# Mutating a minibinder against TfoX

The target is the bacterial competence protein TfoX, or possibly one domain of it. Its binding site combines strands and loops, with aromatic and aliphatic side chains set among polar ones.

Target sequence: MRDTSFKEYLAEQLAELENLQFRYMFGGWGIYTDSIFFGIISGGKLYFKTHTHTRENYEREGMRPFRPSAKQMLKNYYEVPPNILENPRELAKWAREAARQPVEVDKKIISR

Starting binder, 66 residues: ERREEREKLARSYFYKGLGIAEENGFSNIEVEYISPDGTGDFEKINKVVVTLTSPKRIARFIILLN

A model of the two together, with the target as the first chain:
């Protein structure tokens, strides 16, 4: 199990979330809240699932799509900015947005 | 090494599963690691089952490891 101390730090930072679960993913961790997948720990970094309306918040902080290898890019997963990572209340807000289930045809309705 | 190759393969298919979910509108992913003895011991895993879900659909993929 790699990077266990970073995972333990994130468990503290995300303590507000309901039913937080970390699942080992061979060289990283998948993160769930209430059984909903929303995040990835890899290479000492935290990535959240993004939606059309939330992605711009990541881009404004200079974050880029997650590249797990030279040949793979997950265009809907972005590194969490350090200022958000260090602030548990903001981190929880961004995590809940990442875990929101998209069922809408209008991206304005998806927010919150 | 063979352990590292297996782990890299399993990780690659998990991320591929996430990409498929993005392209096809699935909103969640589950992963199950299966060993022949039923214990889920990572040293013995020979199958990875990836389940993608949405409110109306389920898709499941099985990856065979050596």

Every structure and binding effect here is a computed estimate, presumably a sensible one, and none has been measured. Each trial makes one mutation in the template, the best design so far, and is compared with it. Only improvements are carried forward.

## Trial 1: G40L

What happens when leucine replaces the binder's loop residue G40?

Result: A predicted loss. The glycine has no lasting contact with the target, and the mutant cannot be placed reliably. Perhaps the loop, in this sequence, needs glycine's flexibility.

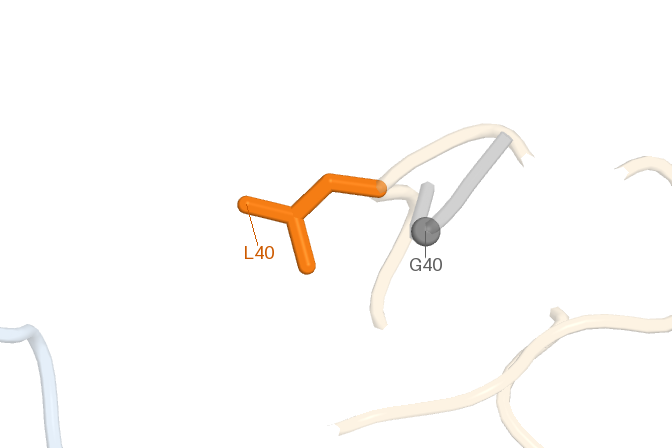
G40L laid onto the template's pose, with the old residue gray, the new one orange and no target residue (blue in other close-ups) near enough to draw. Throughout, dashed lines are the polar contacts of just the one model drawn; the description keeps to bonds found in a majority of the models.

## Trial 2: N28H

Can histidine stand in for N28 on the binder's first strand?

Result: By the model, binding becomes far less likely. Asparagine hydrogen-bonds to the backbone of target S35 and F37 and rests against target I36. The mutant has no dependable placement, possibly because a ring cannot reproduce the amide's bonding geometry.

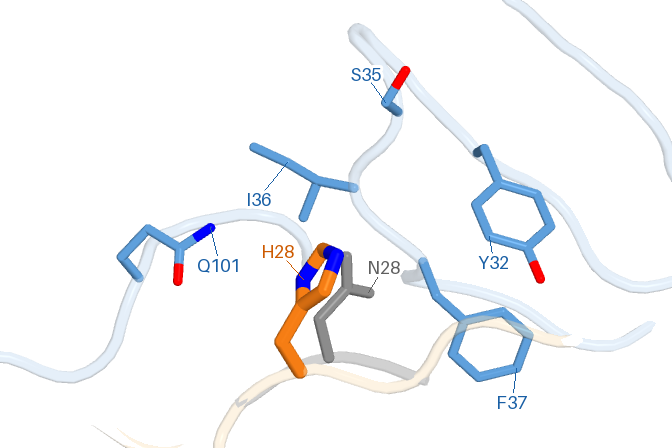
N28H with target S35, I36 and F37.

## Trial 3: Y15Q

How does glutamine fare in place of Y15 on the binder's first helix?

Result: A large predicted loss. Tyrosine lies against target I40, F66 and P68, while the mutant's position is uncertain. Glutamine is probably too polar and narrow to cover this hydrophobic patch.

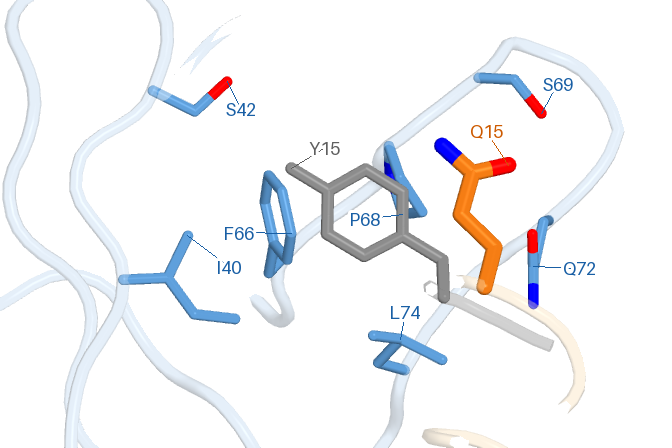
Y15Q with target I40, F66 and P68.

## Trial 4: E7R

What does reversing the charge of E7, on the same helix, do?

Result: The mutant is a poorer predicted binder. Glutamate touches target F26, but with arginine no trustworthy complex emerges, so contacts cannot explain the loss.

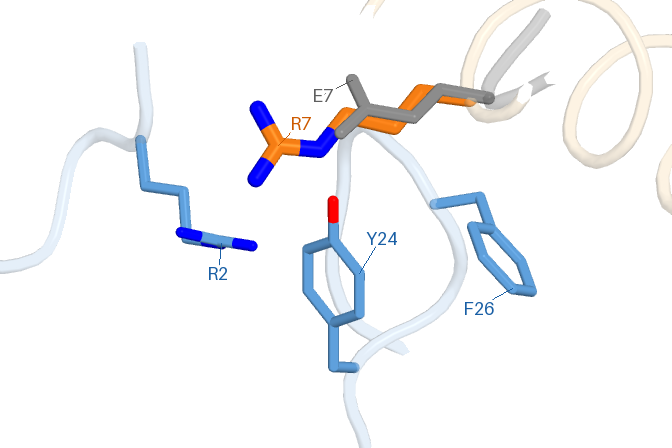
E7R with target R2, Y24 and F26.

## Trial 5: E30L

What if E30, on the binder's first strand, becomes leucine?

Result: The modelled interface improves, and E30L joins the template. A salt bridge to target R23 gives way to packing against it, plausibly using arginine's hydrocarbon stem. Elsewhere, binder Y15 gains a backbone hydrogen bond to target Q72, and binder L18 and Y33 reach target I40 and M25, respectively.

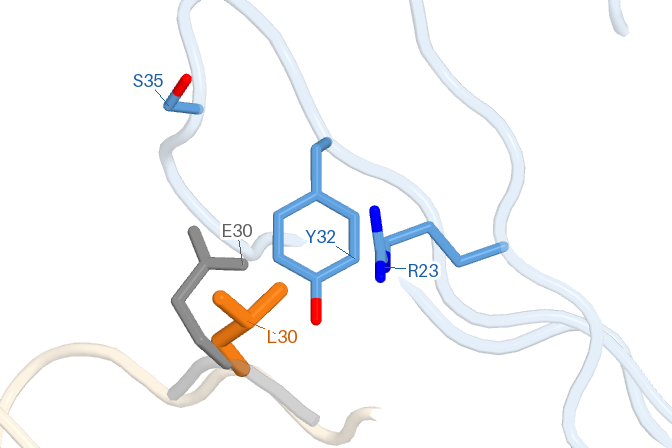
E30L with target R23 and Y32.

## Trial 6: F42P

How does the binder respond to proline at loop residue F42?

Result: This is predicted to stabilize the complex, and F42P is kept. Phenylalanine lies against target Y24 and F26. Proline only grazes the latter, but binder I45 now meets it too, suggesting that the loop settles differently.

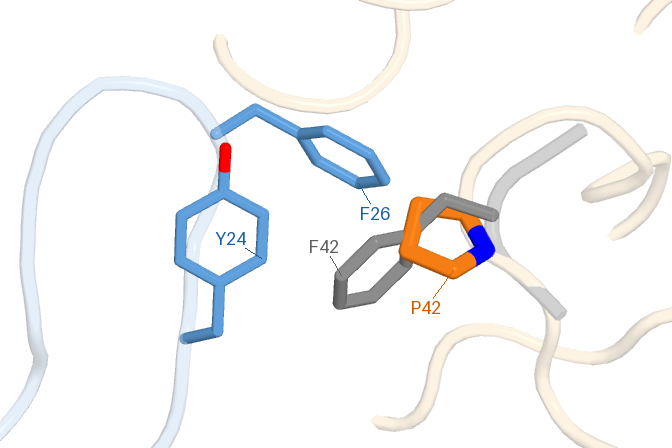
F42P with target Y24 and F26.

## Trial 7: E7W

Does tryptophan suit the binder's helix position 7?

Result: The modelled interface deteriorates sharply. Like glutamate, tryptophan contacts target F26. Binder S12 gains hydrogen bonding to target Q72, but binder Y15 loses target M25 and Q72, and binder F14 trades target F37 for F26. The bulky ring may nudge the helix.

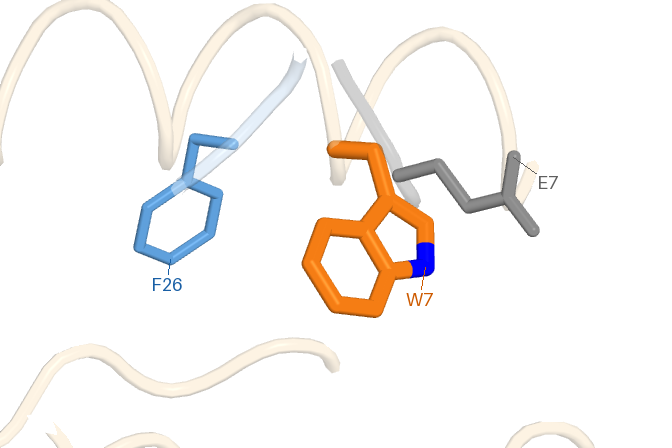
E7W with target F26.

## Trial 8: E7F

What about a smaller aromatic, phenylalanine, in place of binder E7?

Result: It makes a far poorer predicted binder. Contact with target F26 persists, but binder Y15 loses its bond to target Q72 and binder L18 leaves target I40. All three replacements here are larger than glutamate and lack its negative charge, so either property could matter.

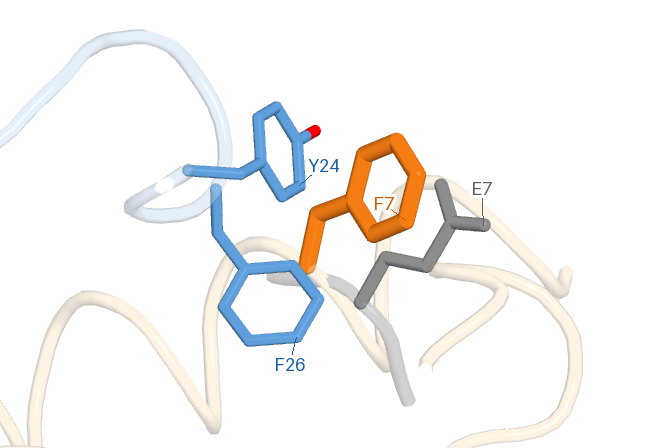
E7F with target Y24 and F26.

## Trial 9: R11Y

Can tyrosine take over from R11 on the binder's first helix?

Result: It is predicted to destabilize the complex greatly. Arginine touches target F26 and hydrogen-bonds to its backbone. Tyrosine spreads across target Y24, M25 and F26 without that bond, while binder A10, L18 and Y33 lose contacts. Broader local packing apparently cannot compensate.

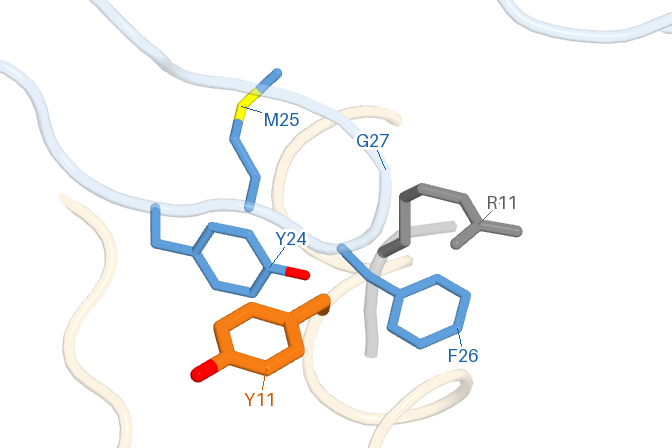
R11Y with target Y24, M25 and F26.

## Trial 10: E23K

What follows when the binder's helical E23 becomes lysine?

Result: Predicted binding is essentially unchanged, so E23 stays. Neither side chain makes sustained contact with the target, which probably explains the tolerance.

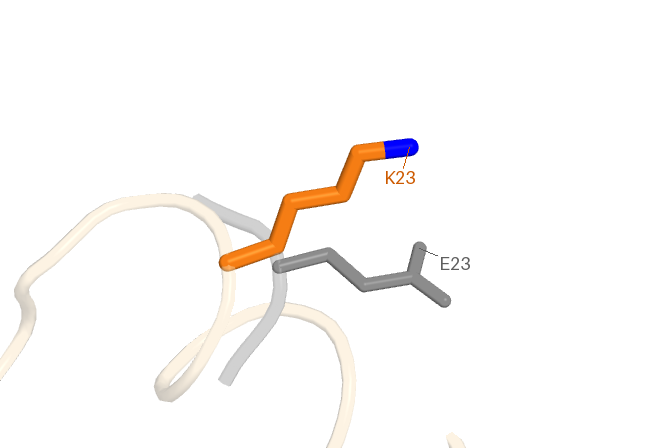
E23K, with no target residue near enough to draw.

## Trial 11: L18I

Is isoleucine interchangeable with L18 on the binder's first helix?

Result: The mutant is less likely to bind, by the model. Both isomers touch target F37, L74 and Y77, but only leucine reaches target I40. Hydrogen bonds from binder Y15 and E22 to target Q72 and K75 also disappear. Branching nearer the backbone may fit this patch less well.

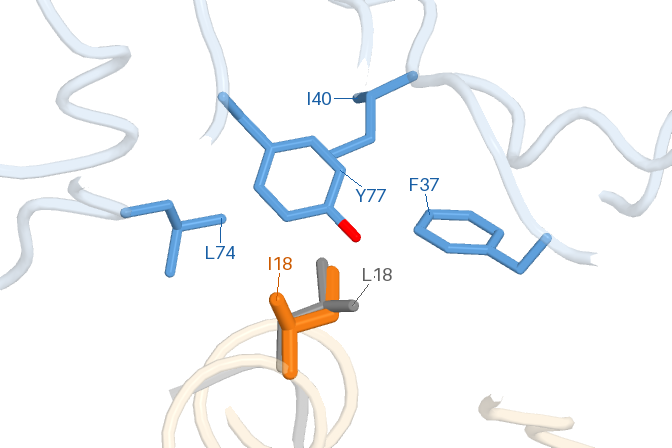
L18I with target F37, I40, L74 and Y77.

## Trial 12: L30D

How does aspartate compare with leucine at the binder's strand position 30?

Result: The predicted loss is large. Leucine now rests on target R23 and Y32. Aspartate exchanges this for a salt bridge to that arginine, and binder L18 loses target I40. As in trial 5, nonpolar packing seems worth more here than charge pairing.

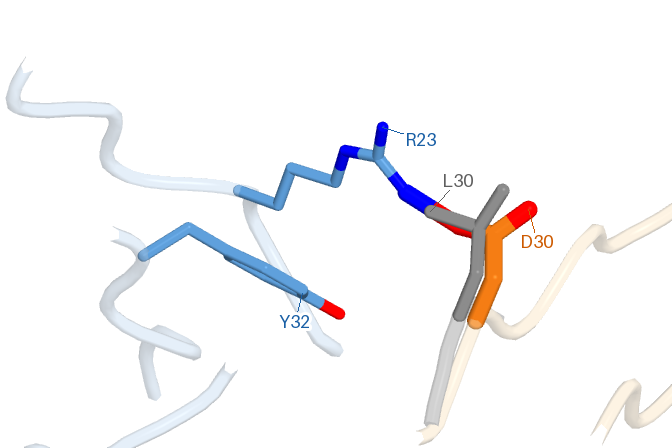
L30D with target R23 and Y32.

## Trial 13: L30W

And if binder L30 becomes tryptophan?

Result: The modelled interface deteriorates. Tryptophan still covers target R23 and Y32, and binder V31 gains contacts, but binder Y15 loses target M25 and Q72. Extra bulk may favor the strand at the helix's expense.

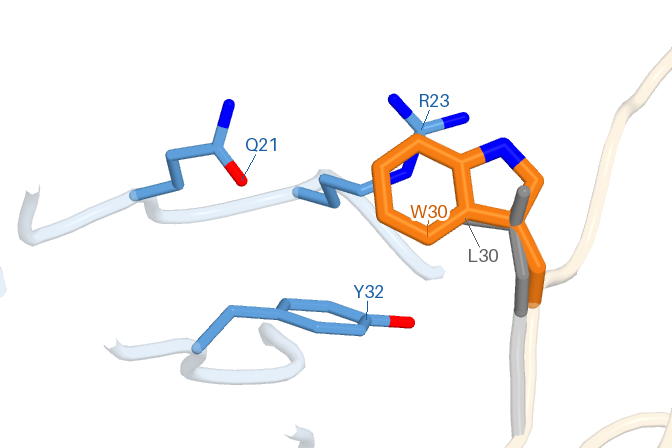
L30W with target Q21, R23 and Y32.

## Trial 14: Y33G

What does reducing Y33, on the binder's first strand, to glycine do?

Result: Predicted binding holds about level, and Y33 remains. Tyrosine contacts target M25 and F26, whereas glycine just brushes target Y24. The binder shifts: its F14 and L18 leave target F37, while its E7 gains hydrogen bonds to target Y24 and G27. These changes may offset each other.

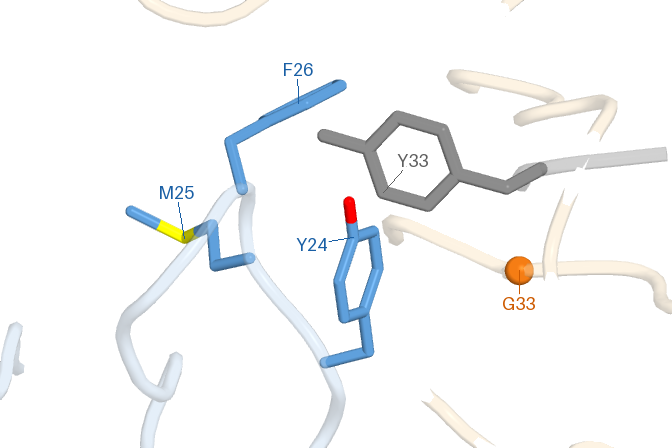
Y33G with target Y24, M25 and F26.

## Trial 15: Y15F

Does binder Y15 need the hydroxyl that phenylalanine lacks?

Result: The mutant is about as likely to bind, by the model, so the template stands. Both residues contact target M25, F66 and P68 and form a backbone hydrogen bond to target Q72, although binder I45 loses target F26. Taken with Y15Q, this suggests that the ring is what counts.

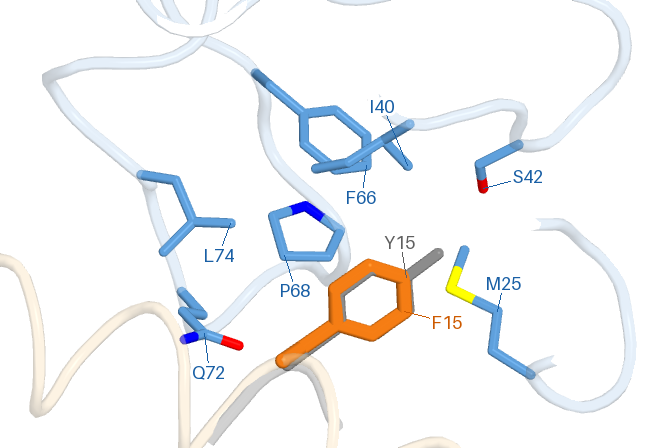
Y15F with target M25, F66, P68 and Q72.

## Trial 16: G40L

How does leucine at binder position 40 fare in the current template?

Result: A predicted gain, and G40L is carried forward. Leucine reaches target Y24, where glycine has no stable contact. The template differs from that of trial 1 by E30L and F42P. The nearby proline may help position the leucine, but no variant separates the two mutations' roles in this reversal.

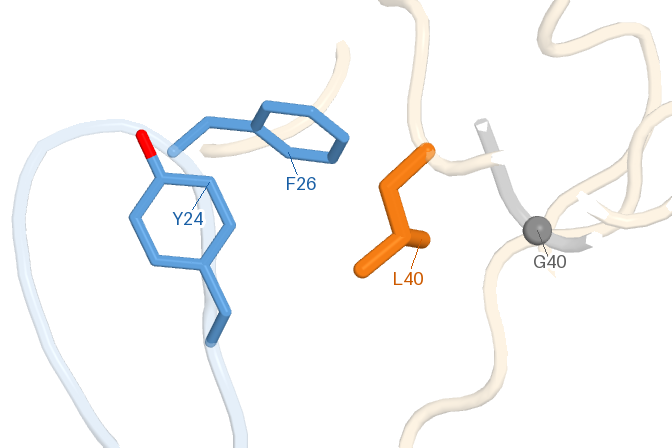
G40L with target Y24 and F26, the old binder laid onto the new pose.

## Trial 17: A10L

What happens when A10, on the binder's first helix, grows into leucine?

Result: The mutant is a better predicted binder and becomes the template. Both residues touch target F26, and leucine probably covers more of its ring. Some packing is lost, including that of binder R11 on the same ring and binder Y33 on target M25, so contacts alone do not settle the reason.

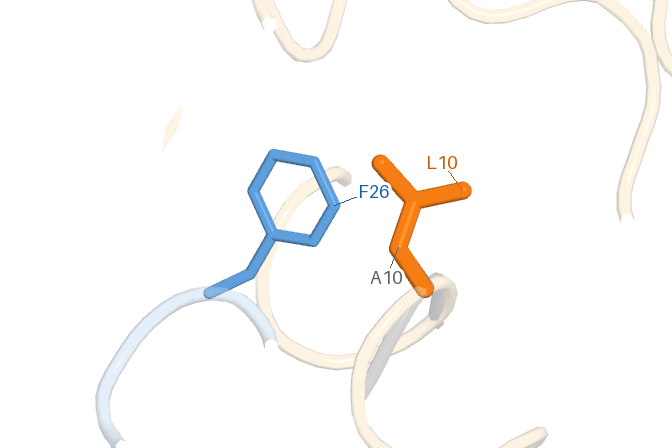
A10L with target F26.

## What TfoX wants from a binder

The best variant in the series carries A10L, E30L, G40L and F42P, and is a far better predicted binder than the start.

Final sequence: ERREEREKLLRSYFYKGLGIAEENGFSNILVEYISPDGTLDPEKINKVVVTLTSPKRIARFIILLN

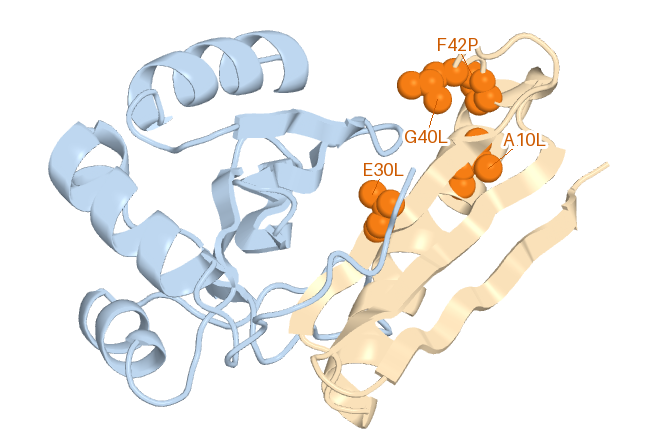
The final complex, with the target pale blue, the binder pale orange and side chains that differ from the start as orange spheres.

The predictions favor nonpolar cover for target F26 from binder L10, L40, P42 and I45, with L40 also reaching target Y24, though it helps only in the later template. On the binder's helix, they prefer an aromatic ring at position 15 against target F66 and P68, and leucine at 18 against target F37, I40, L74 and Y77. On its strand, leucine at 30 suits target R23 and Y32.

They also favor keeping binder R11 and N28, which hydrogen-bond to the target's backbone, along with binder E7. Binder positions 23 and 33 tolerate the mutations tried. By the model, the choices to avoid are arginine or aromatics at 7, tyrosine at 11, glutamine at 15, isoleucine at 18, histidine at 28, and acids or tryptophan at 30.